# Designing a minibinder against a bacterial TIR domain-containing protein

The target was a bacterial TIR domain-containing protein.

Target sequence: MSKQVFISHSNADSEWARLFADALRQHGIRVWLDQSQIKAGESLGEALEAGLRESDVLVALIDPQTSFRPNLYFELGAAIGMGKRVVPIVPRGLDDSKLPLQLRLRRYLIRESPENTAEQLADSLKAA

Starting binder: SEKARKEMKKYIKQIYNKLESYVRLVKNNGGNVEAIREFVEEFYVEFRKELLKKSKEAGEKLFSDEELKKEYERVMKVVNS

Backbone model:
């Protein structure tokens, strides 16, 4: 079964996240985009539970205009509570004092183009 | 203003209701309760800092610490149940 990545992003990052997801899929990685895959009539809890349960990695896309994002905290807490790997993707030069503590304690990737960033993540996920 | 405080009170309730749903999701999937507890504690501290920041920007205290703590305690009971 191929790896699946859960992508957490702000609305400001929606286009970058979509391109990033497409690039990951070209590497054979399945992708669940936060909020964009909730179908009409489906509860948030059911869609989120399936997305997190089926994913191997939570990727947190950090917006260059860092702001308080309670949904990021919730998705991060759930991923950690469920034993998922967490990979932050941060803009170059970010003041990371504004990030949740759990993200500041992790090795992260620097955001480049969607394609280059997807290649870096895919390389890190490949089996030895 | 009273309107701003009422809106903030609704916001706090919405935030903690959503946090509760994530706590239940983790517990329903056999997750690590100690990790969830630590996260809920950390979120309370960080969220309170954000509310204080918003209050300074508005020039008035927008929330009750007692009401915030009640929401925190309600969710912590779910964690510990």
């Amino acid at each position: 079964m191929s790896k699946q990545v859960f992508i957490s992003h702000s609305n400001a990052d929606s286009e970058w996240a979509r391109l990033f997801a497409d690039a990951l899929r070209q590497h054979g990685i399945r992708v669940w985009l936060d909020q964009s895959q909730i179908k009409a009539g489906e509860s948030l809890g059911e869609a989120l539970e399936a997305g997190l349960r089926e994913s191997d990695v939570l990727v947190a896309l950090i917006d260059p205009q860092t702001s308080f994002r309670p949904n990021l905290y919730f998705e991060l807490g759930a991923a950690i509570g469920m034993g998922k790997r967490v990979v932050p993707i941060v803009p170059r030069g970010l003041d990371d004092s504004k990030l949740p503590l759990q993200l500041r304690l992790r090795r992260y990737l620097i955001r480049e183009s969607p394609e280059n960033t997807a290649e870096q993540l895919a390389d890190s996920l490949k089996a030895a | 203003s009273e309107k701003a405080r009422k809106e903030m009170k609704k916001y706090i309730k919405q935030i903690y209701n959503k946090l509760e749903s994530y706590v239940r999701l983790v517990k329903n999937n056999g997750g690590n309760v100690e990790a969830i507890r630590e996260f809920v504690e950390e979120f309370y501290v960080e969220f309170r800092k954000e509310l204080l920041k918003k209050s300074k920007e508005a020039g008035e205290k927008l929330f009750s610490d007692e009401e915030l703590k009640k929401e925190y305690e309600r969710v912590m009971k779910v964690v510990n149940s």

All structures and binding changes here were predicted by a computational model, not measured.

## Step 1: L25->K + F39->W + F43->H + F47->R

On the binder's first helix, L25 touched target E49 and M82. On its second, F39, F43 and F47 covered a patch including target F68, Y73 and F74. Predicted binding was sharply reduced, and the starting design stayed. No reliable pose emerged, possibly because polar side chains had replaced so much hydrophobic packing.

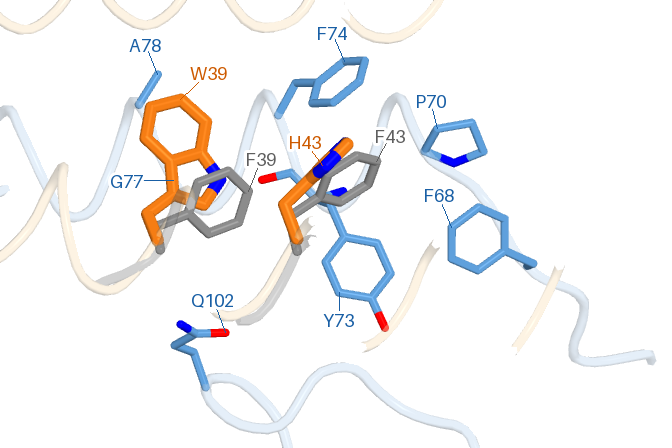
F39->W + F43->H laid onto the earlier pose near target F68, Y73 and F74, with old side chains gray, new ones orange and target residues blue. Each close-up shows one of several predicted models, with close polar atoms joined by dashes; the text goes by what most predictions agree on, which may be fewer bonds.

## Step 2: G31->L

Binder G31, in the loop between the helices, only grazed target G81. This swap greatly reduced predicted binding. Leucine packed against target G81, but first-helix contacts with target N71, E75 and M82 disappeared. The turn may need backbone angles that glycine adopts more easily.

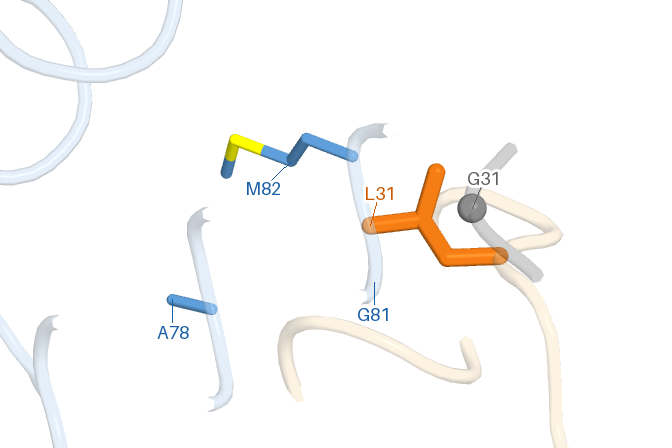
G31->L beside target A78, G81 and M82.

## Step 3: N32->Q + E46->W

Binder loop residue N32 shared a backbone hydrogen bond with target G81, while second-helix E46 rested on target Y73. Predicted binding was much reduced. Without a dependable pose, contacts could not show which swap was responsible.

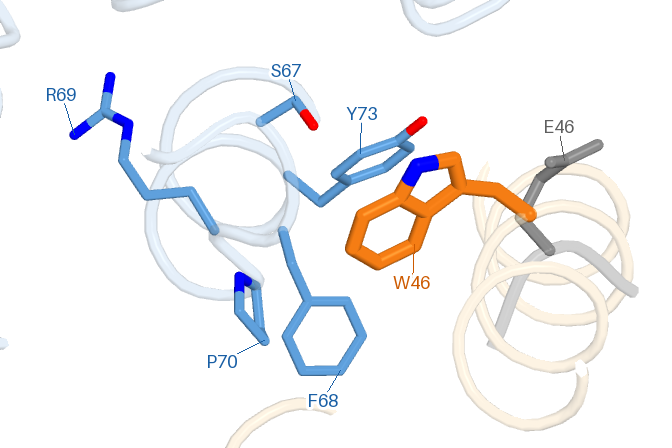
E46->W near target F68, P70 and Y73.

## Step 4: K18->N + I36->M

On the first helix, binder K18 hydrogen-bonded to target N71 and touched target F74; second-helix I36 had no steady partner. Predicted binding improved, making this the best design so far.

N18 kept only the contact with target F74, and M36 reached target G77. Binder Q14 and S21 also picked up target A40 and L44. Flexible methionine may fill the space over the glycine, though neither swap was tried alone here.

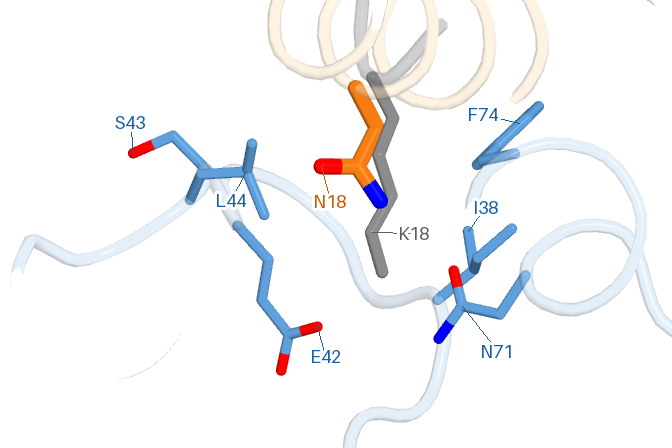
K18->N among target I38, L44, N71 and F74.

## Step 5: L19->R + E46->G

Binder L19 lay against target F74, and E46 against target Y73. Together the swaps strongly reduced predicted binding. R19 still met target F74, but binder N18 and F43 lost it, and G46 held no steady contact. A charge beside that ring, a helix loosened by glycine, or both could explain this.

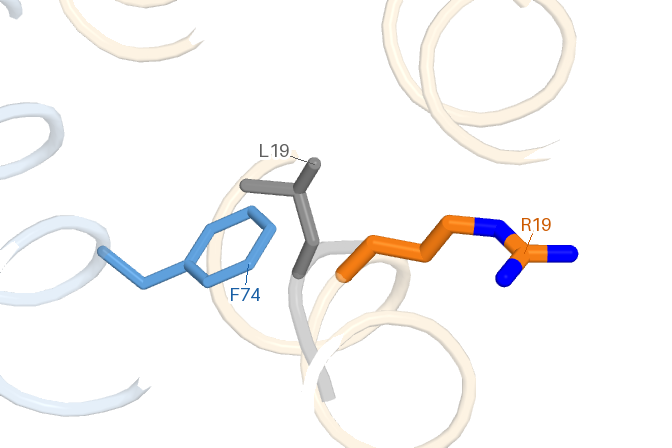
L19->R next to target F74.

## Step 6: Y11->R + V26->D + N29->P + F39->Q

Binder Y11 had no steady partner. V26 touched target A78 and G81, N29 met target R53 and M82, and F39 covered target L76, G77, I80 and Q102. Predicted binding was heavily reduced, with no trustworthy pose. Proline probably disturbed the helix, while aspartate and glutamine would be costly to bury against nonpolar surface.

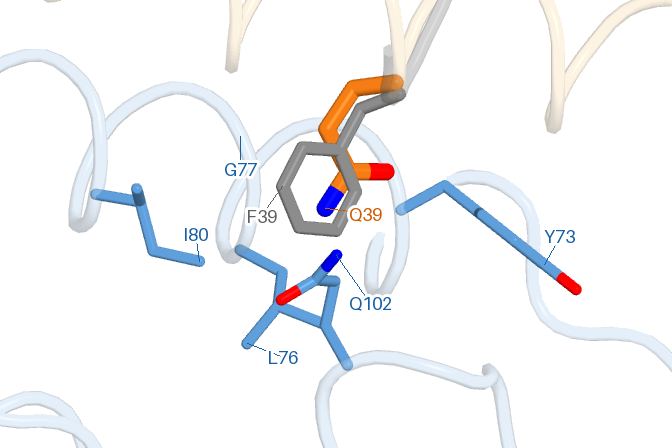
F39->Q laid onto the earlier pose near target L76, G77, I80 and Q102.

## Step 7: L25->F

Binder L25 now sat among target L44, E49, L52 and M82. The swap improved predicted binding and was carried forward. Phenylalanine kept those partners and added target R53. Binder V26 gained target M82 and binder E42 gained target P100, although S21 lost target L44. The larger ring probably filled this largely hydrophobic patch more completely.

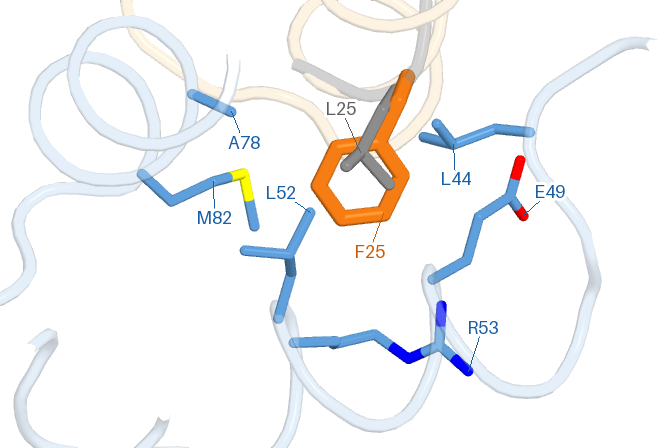
L25->F among target L44, E49, L52, R53 and M82.

## Step 8: L19->E + Y22->W + F25->M + F43->L

Binder L19, Y22 and F43 surrounded target F74, with Y22 also touching target L44, L52, E75 and A78; F25 filled the neighbouring patch. The result was a large reduction in predicted binding.

M25 retained only target L44 and E49, and W22 traded target L52 for L48. E19 and L43 kept their positions' partners. Thinner packing around target L52 and M82 likely contributed, as might the new charge near target F74.

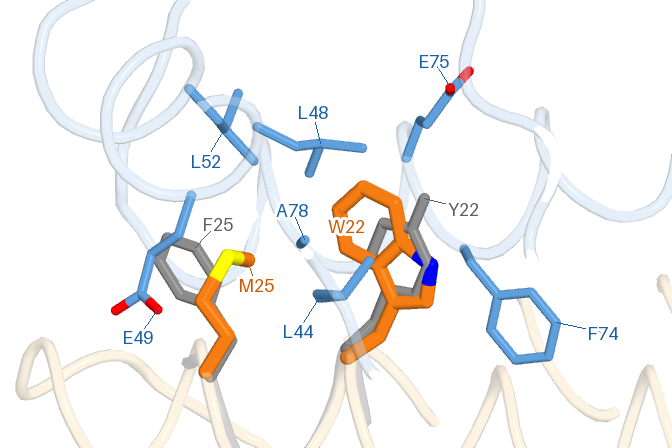
Y22->W + F25->M near target L44, L48, L52 and F74.

## Step 9: Q14->L + I15->V + N18->E + F25->L

Along the first helix, binder Q14, I15 and N18 touched target A40, P70 and F74 respectively, while F25 spanned its patch around target L52. Predicted binding was markedly reduced. The first three positions kept their partners, but L25 lost target L52, R53 and M82. Given step 7, removing the ring was a likely contributor.

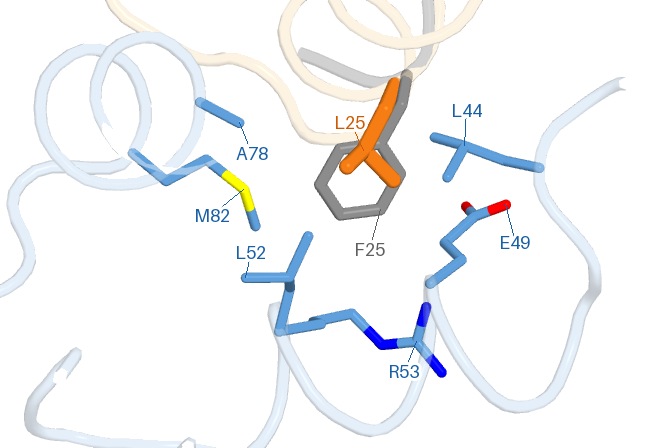
F25->L facing target L44, E49, L52 and M82.

## Step 10: N18->K

Binder N18 leaned on target F74. With lysine restored, predicted binding was essentially unchanged, so asparagine stayed. K18 added packing with target I38 and a hydrogen bond to target N71. Such a bond may only repay the cost of displacing water and ordering a long side chain.

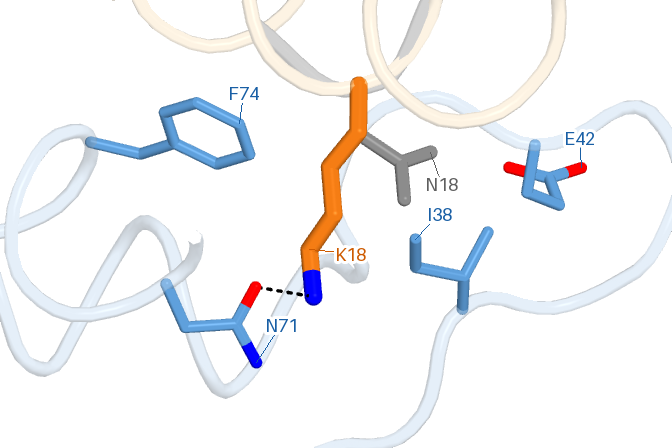
N18->K near target I38, N71 and F74.

## Step 11: Q14->E + N32->L + M36->T + E38->S

Binder Q14 touched target A40, and N32 bonded to the backbone of target G81. On the second helix, M36 covered target G77 and A78, and E38 hydrogen-bonded to target Q102. This combination reduced predicted binding.

E14 added target G41, and L32 kept the backbone bond, but T36 and S38 scarcely reached the target. Those losses apparently outweighed new hydrogen bonds from binder N18 to the target's backbone.

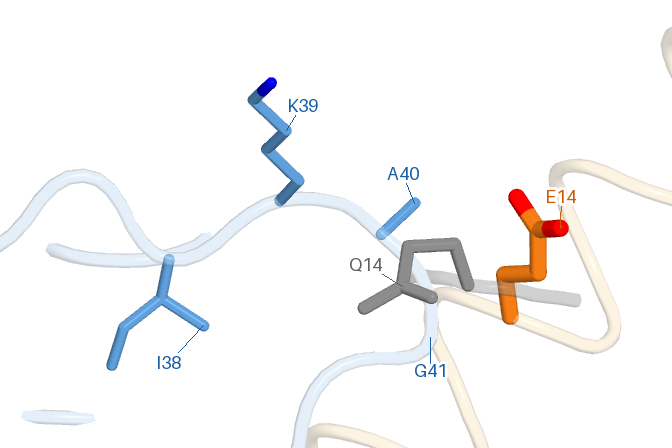
Q14->E beside target K39, A40 and G41.

## Step 12: I15->V

Binder I15 rested on target P70. Shortening it left predicted binding about unchanged, and isoleucine was retained. Valine lost that contact and merely brushed target F74, suggesting the contact had contributed little.

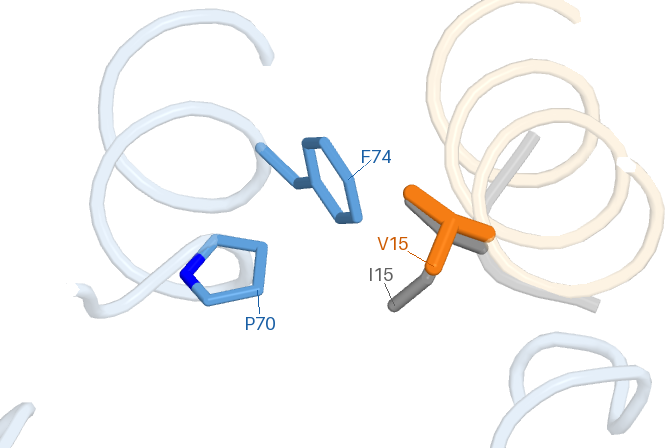
I15->V near target P70 and F74.

## Step 13: Y22->R

Binder Y22 nestled among target L44, L52, F74, E75 and A78. Predicted binding was severely reduced. Arginine formed a salt bridge with target E49 but lost target L52 and E75, while binder F25 came off target L44. The charge pair seemingly could not replace a broad ring on this mostly nonpolar surface.

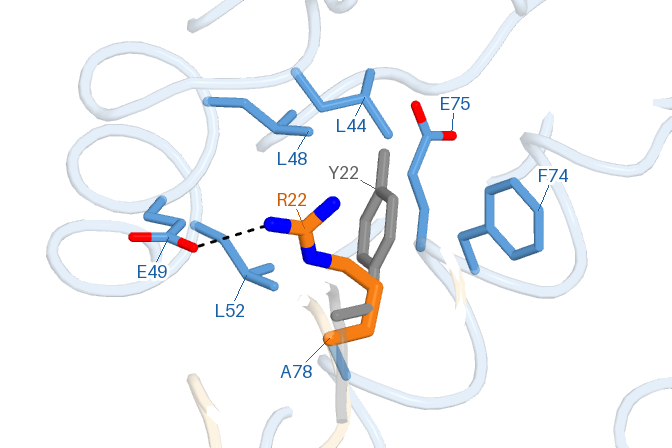
Y22->R among target L44, E49, L52 and F74.

## Step 14: I15->M + Y22->I + V26->I + N32->S

Binder I15 touched target P70, Y22 bridged target L52 and F74, V26 met target A78, G81 and M82, and N32 bonded to target G81. These swaps substantially reduced predicted binding.

M15 kept its partner, but I22 lost target L52 and E75, I26 lost target M82, and S32 lost the backbone bond. Binder F25 also slipped off target L44, L52 and R53, suggesting that the first helix no longer sat as snugly.

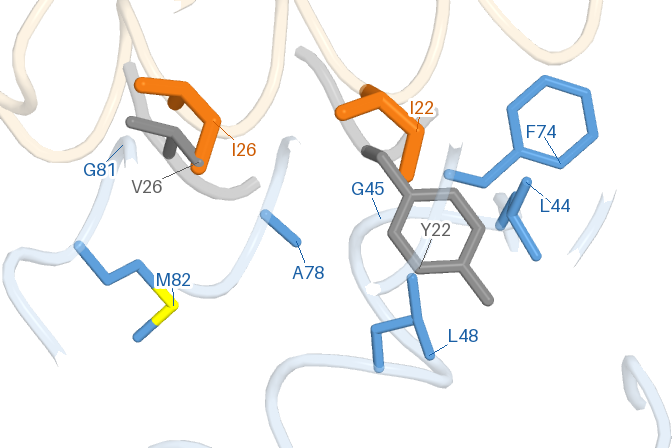
Y22->I + V26->I near target L44, F74, A78 and G81.

## Step 15: N18->K + N28->R

Binder N18 touched target F74, while N28, late in the first helix, had no steady partner. Predicted binding came out practically unchanged, and neither swap was kept. K18 bonded to target N71 and R28 formed a salt bridge with target E49, but F25 lost target R53. The bridge may have been too exposed to water to add much.

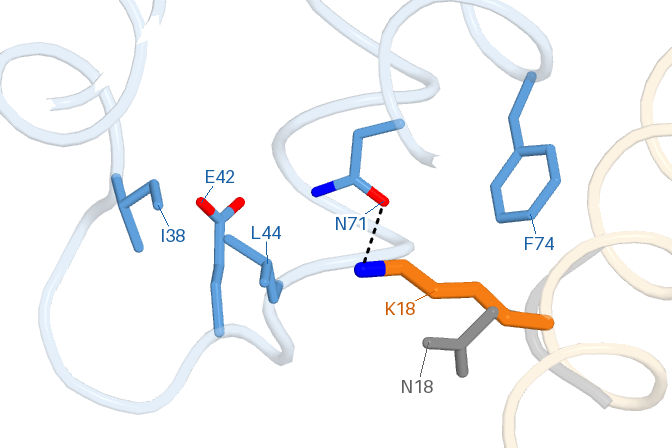
N18->K beside target L44, N71 and F74.

## Step 16: N18->K + F25->L + M36->I + E41->K

Binder N18 met target F74, F25 occupied the patch around target L52, and M36 covered target G77 and A78; E41 had no steady contact. Predicted binding was reduced by a wide margin. L25 kept only target E49 and M82, and I36 only target G77, while the lysines gained nothing. Since N18->K alone had been neutral, lost hydrophobic packing was the likelier cause.

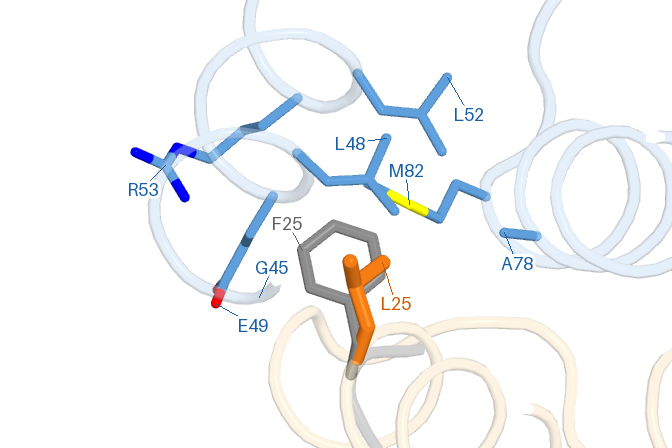
F25->L near target E49, L52, R53 and M82.

## Step 17: L19->G + N29->E + V45->A + F47->I

Binder L19, N29 and F47 touched target F74, M82 and F68 respectively; second-helix V45 had no steady partner. Predicted binding improved, and all four swaps were kept.

E29 formed a salt bridge with target R53, I47 still met target F68, and A45 remained without a partner. G19 hardly reached target F74, but binder Y16 now packed against it, and S21 bonded to the backbone of target E42. Some contacts went, including binder E38's bond to target Q102. The charge pair and repacking around the glycine may both have helped, but no swap was isolated.

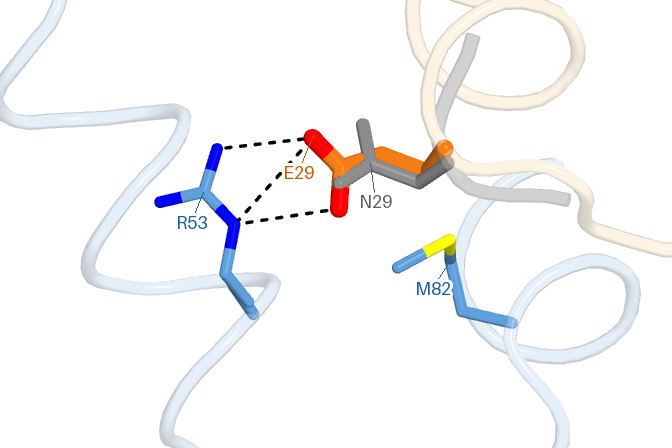
N29->E beside target R53 and M82.

## The final design

Step 17 gave the overall best design, with predicted binding greatly improved over the start. It carried K18->N + L19->G + L25->F + N29->E + I36->M + V45->A + F47->I, and its interface was modelled with confidence.

Final sequence: SEKARKEMKKYIKQIYNNGESYVRFVKNEGGNVEAMREFVEEFYAEIRKELLKKSKEAGEKLFSDEELKKEYERVMKVVNS

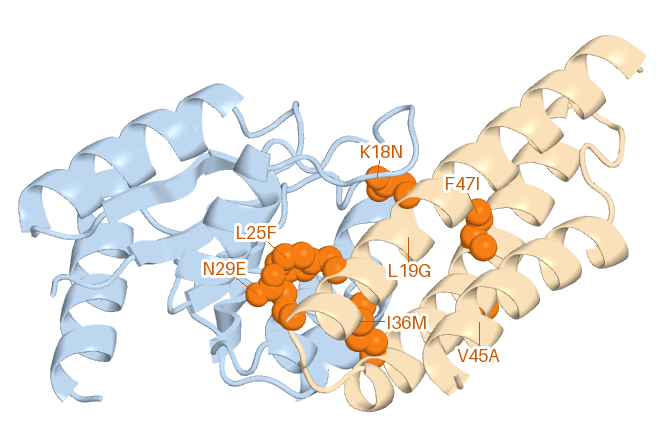
The final complex, with the target pale blue, the binder pale orange and side chains that differ from the start as orange spheres.

## What this target wants from a binder

The predictions favored aromatic rings at binder positions 22 and 25, covering target L44, L52, F74, A78 and M82. Single swaps gave the clearest evidence: tyrosine beat arginine at 22, and phenylalanine beat leucine at 25. They also favored glycine over leucine at loop position 31.

Combined swaps gave weaker support for a compact V26, a long hydrophobic M36 over target G77 and A78, and F39 and F43 against target I80, Y73 and F74. At the rim, the best model paired an acidic E29 with target R53 and kept N32's backbone bond to target G81. Binder positions 15 and 18 tolerated valine and lysine, and 19 and 47 could shrink alongside other changes.

The predictions argued against trimming the central rings or placing charges on the hydrophobic face, at binder positions 19, 22, 25 and 26. Extra hydrogen bonds and salt bridges did not rescue predicted binding once that central packing was lost.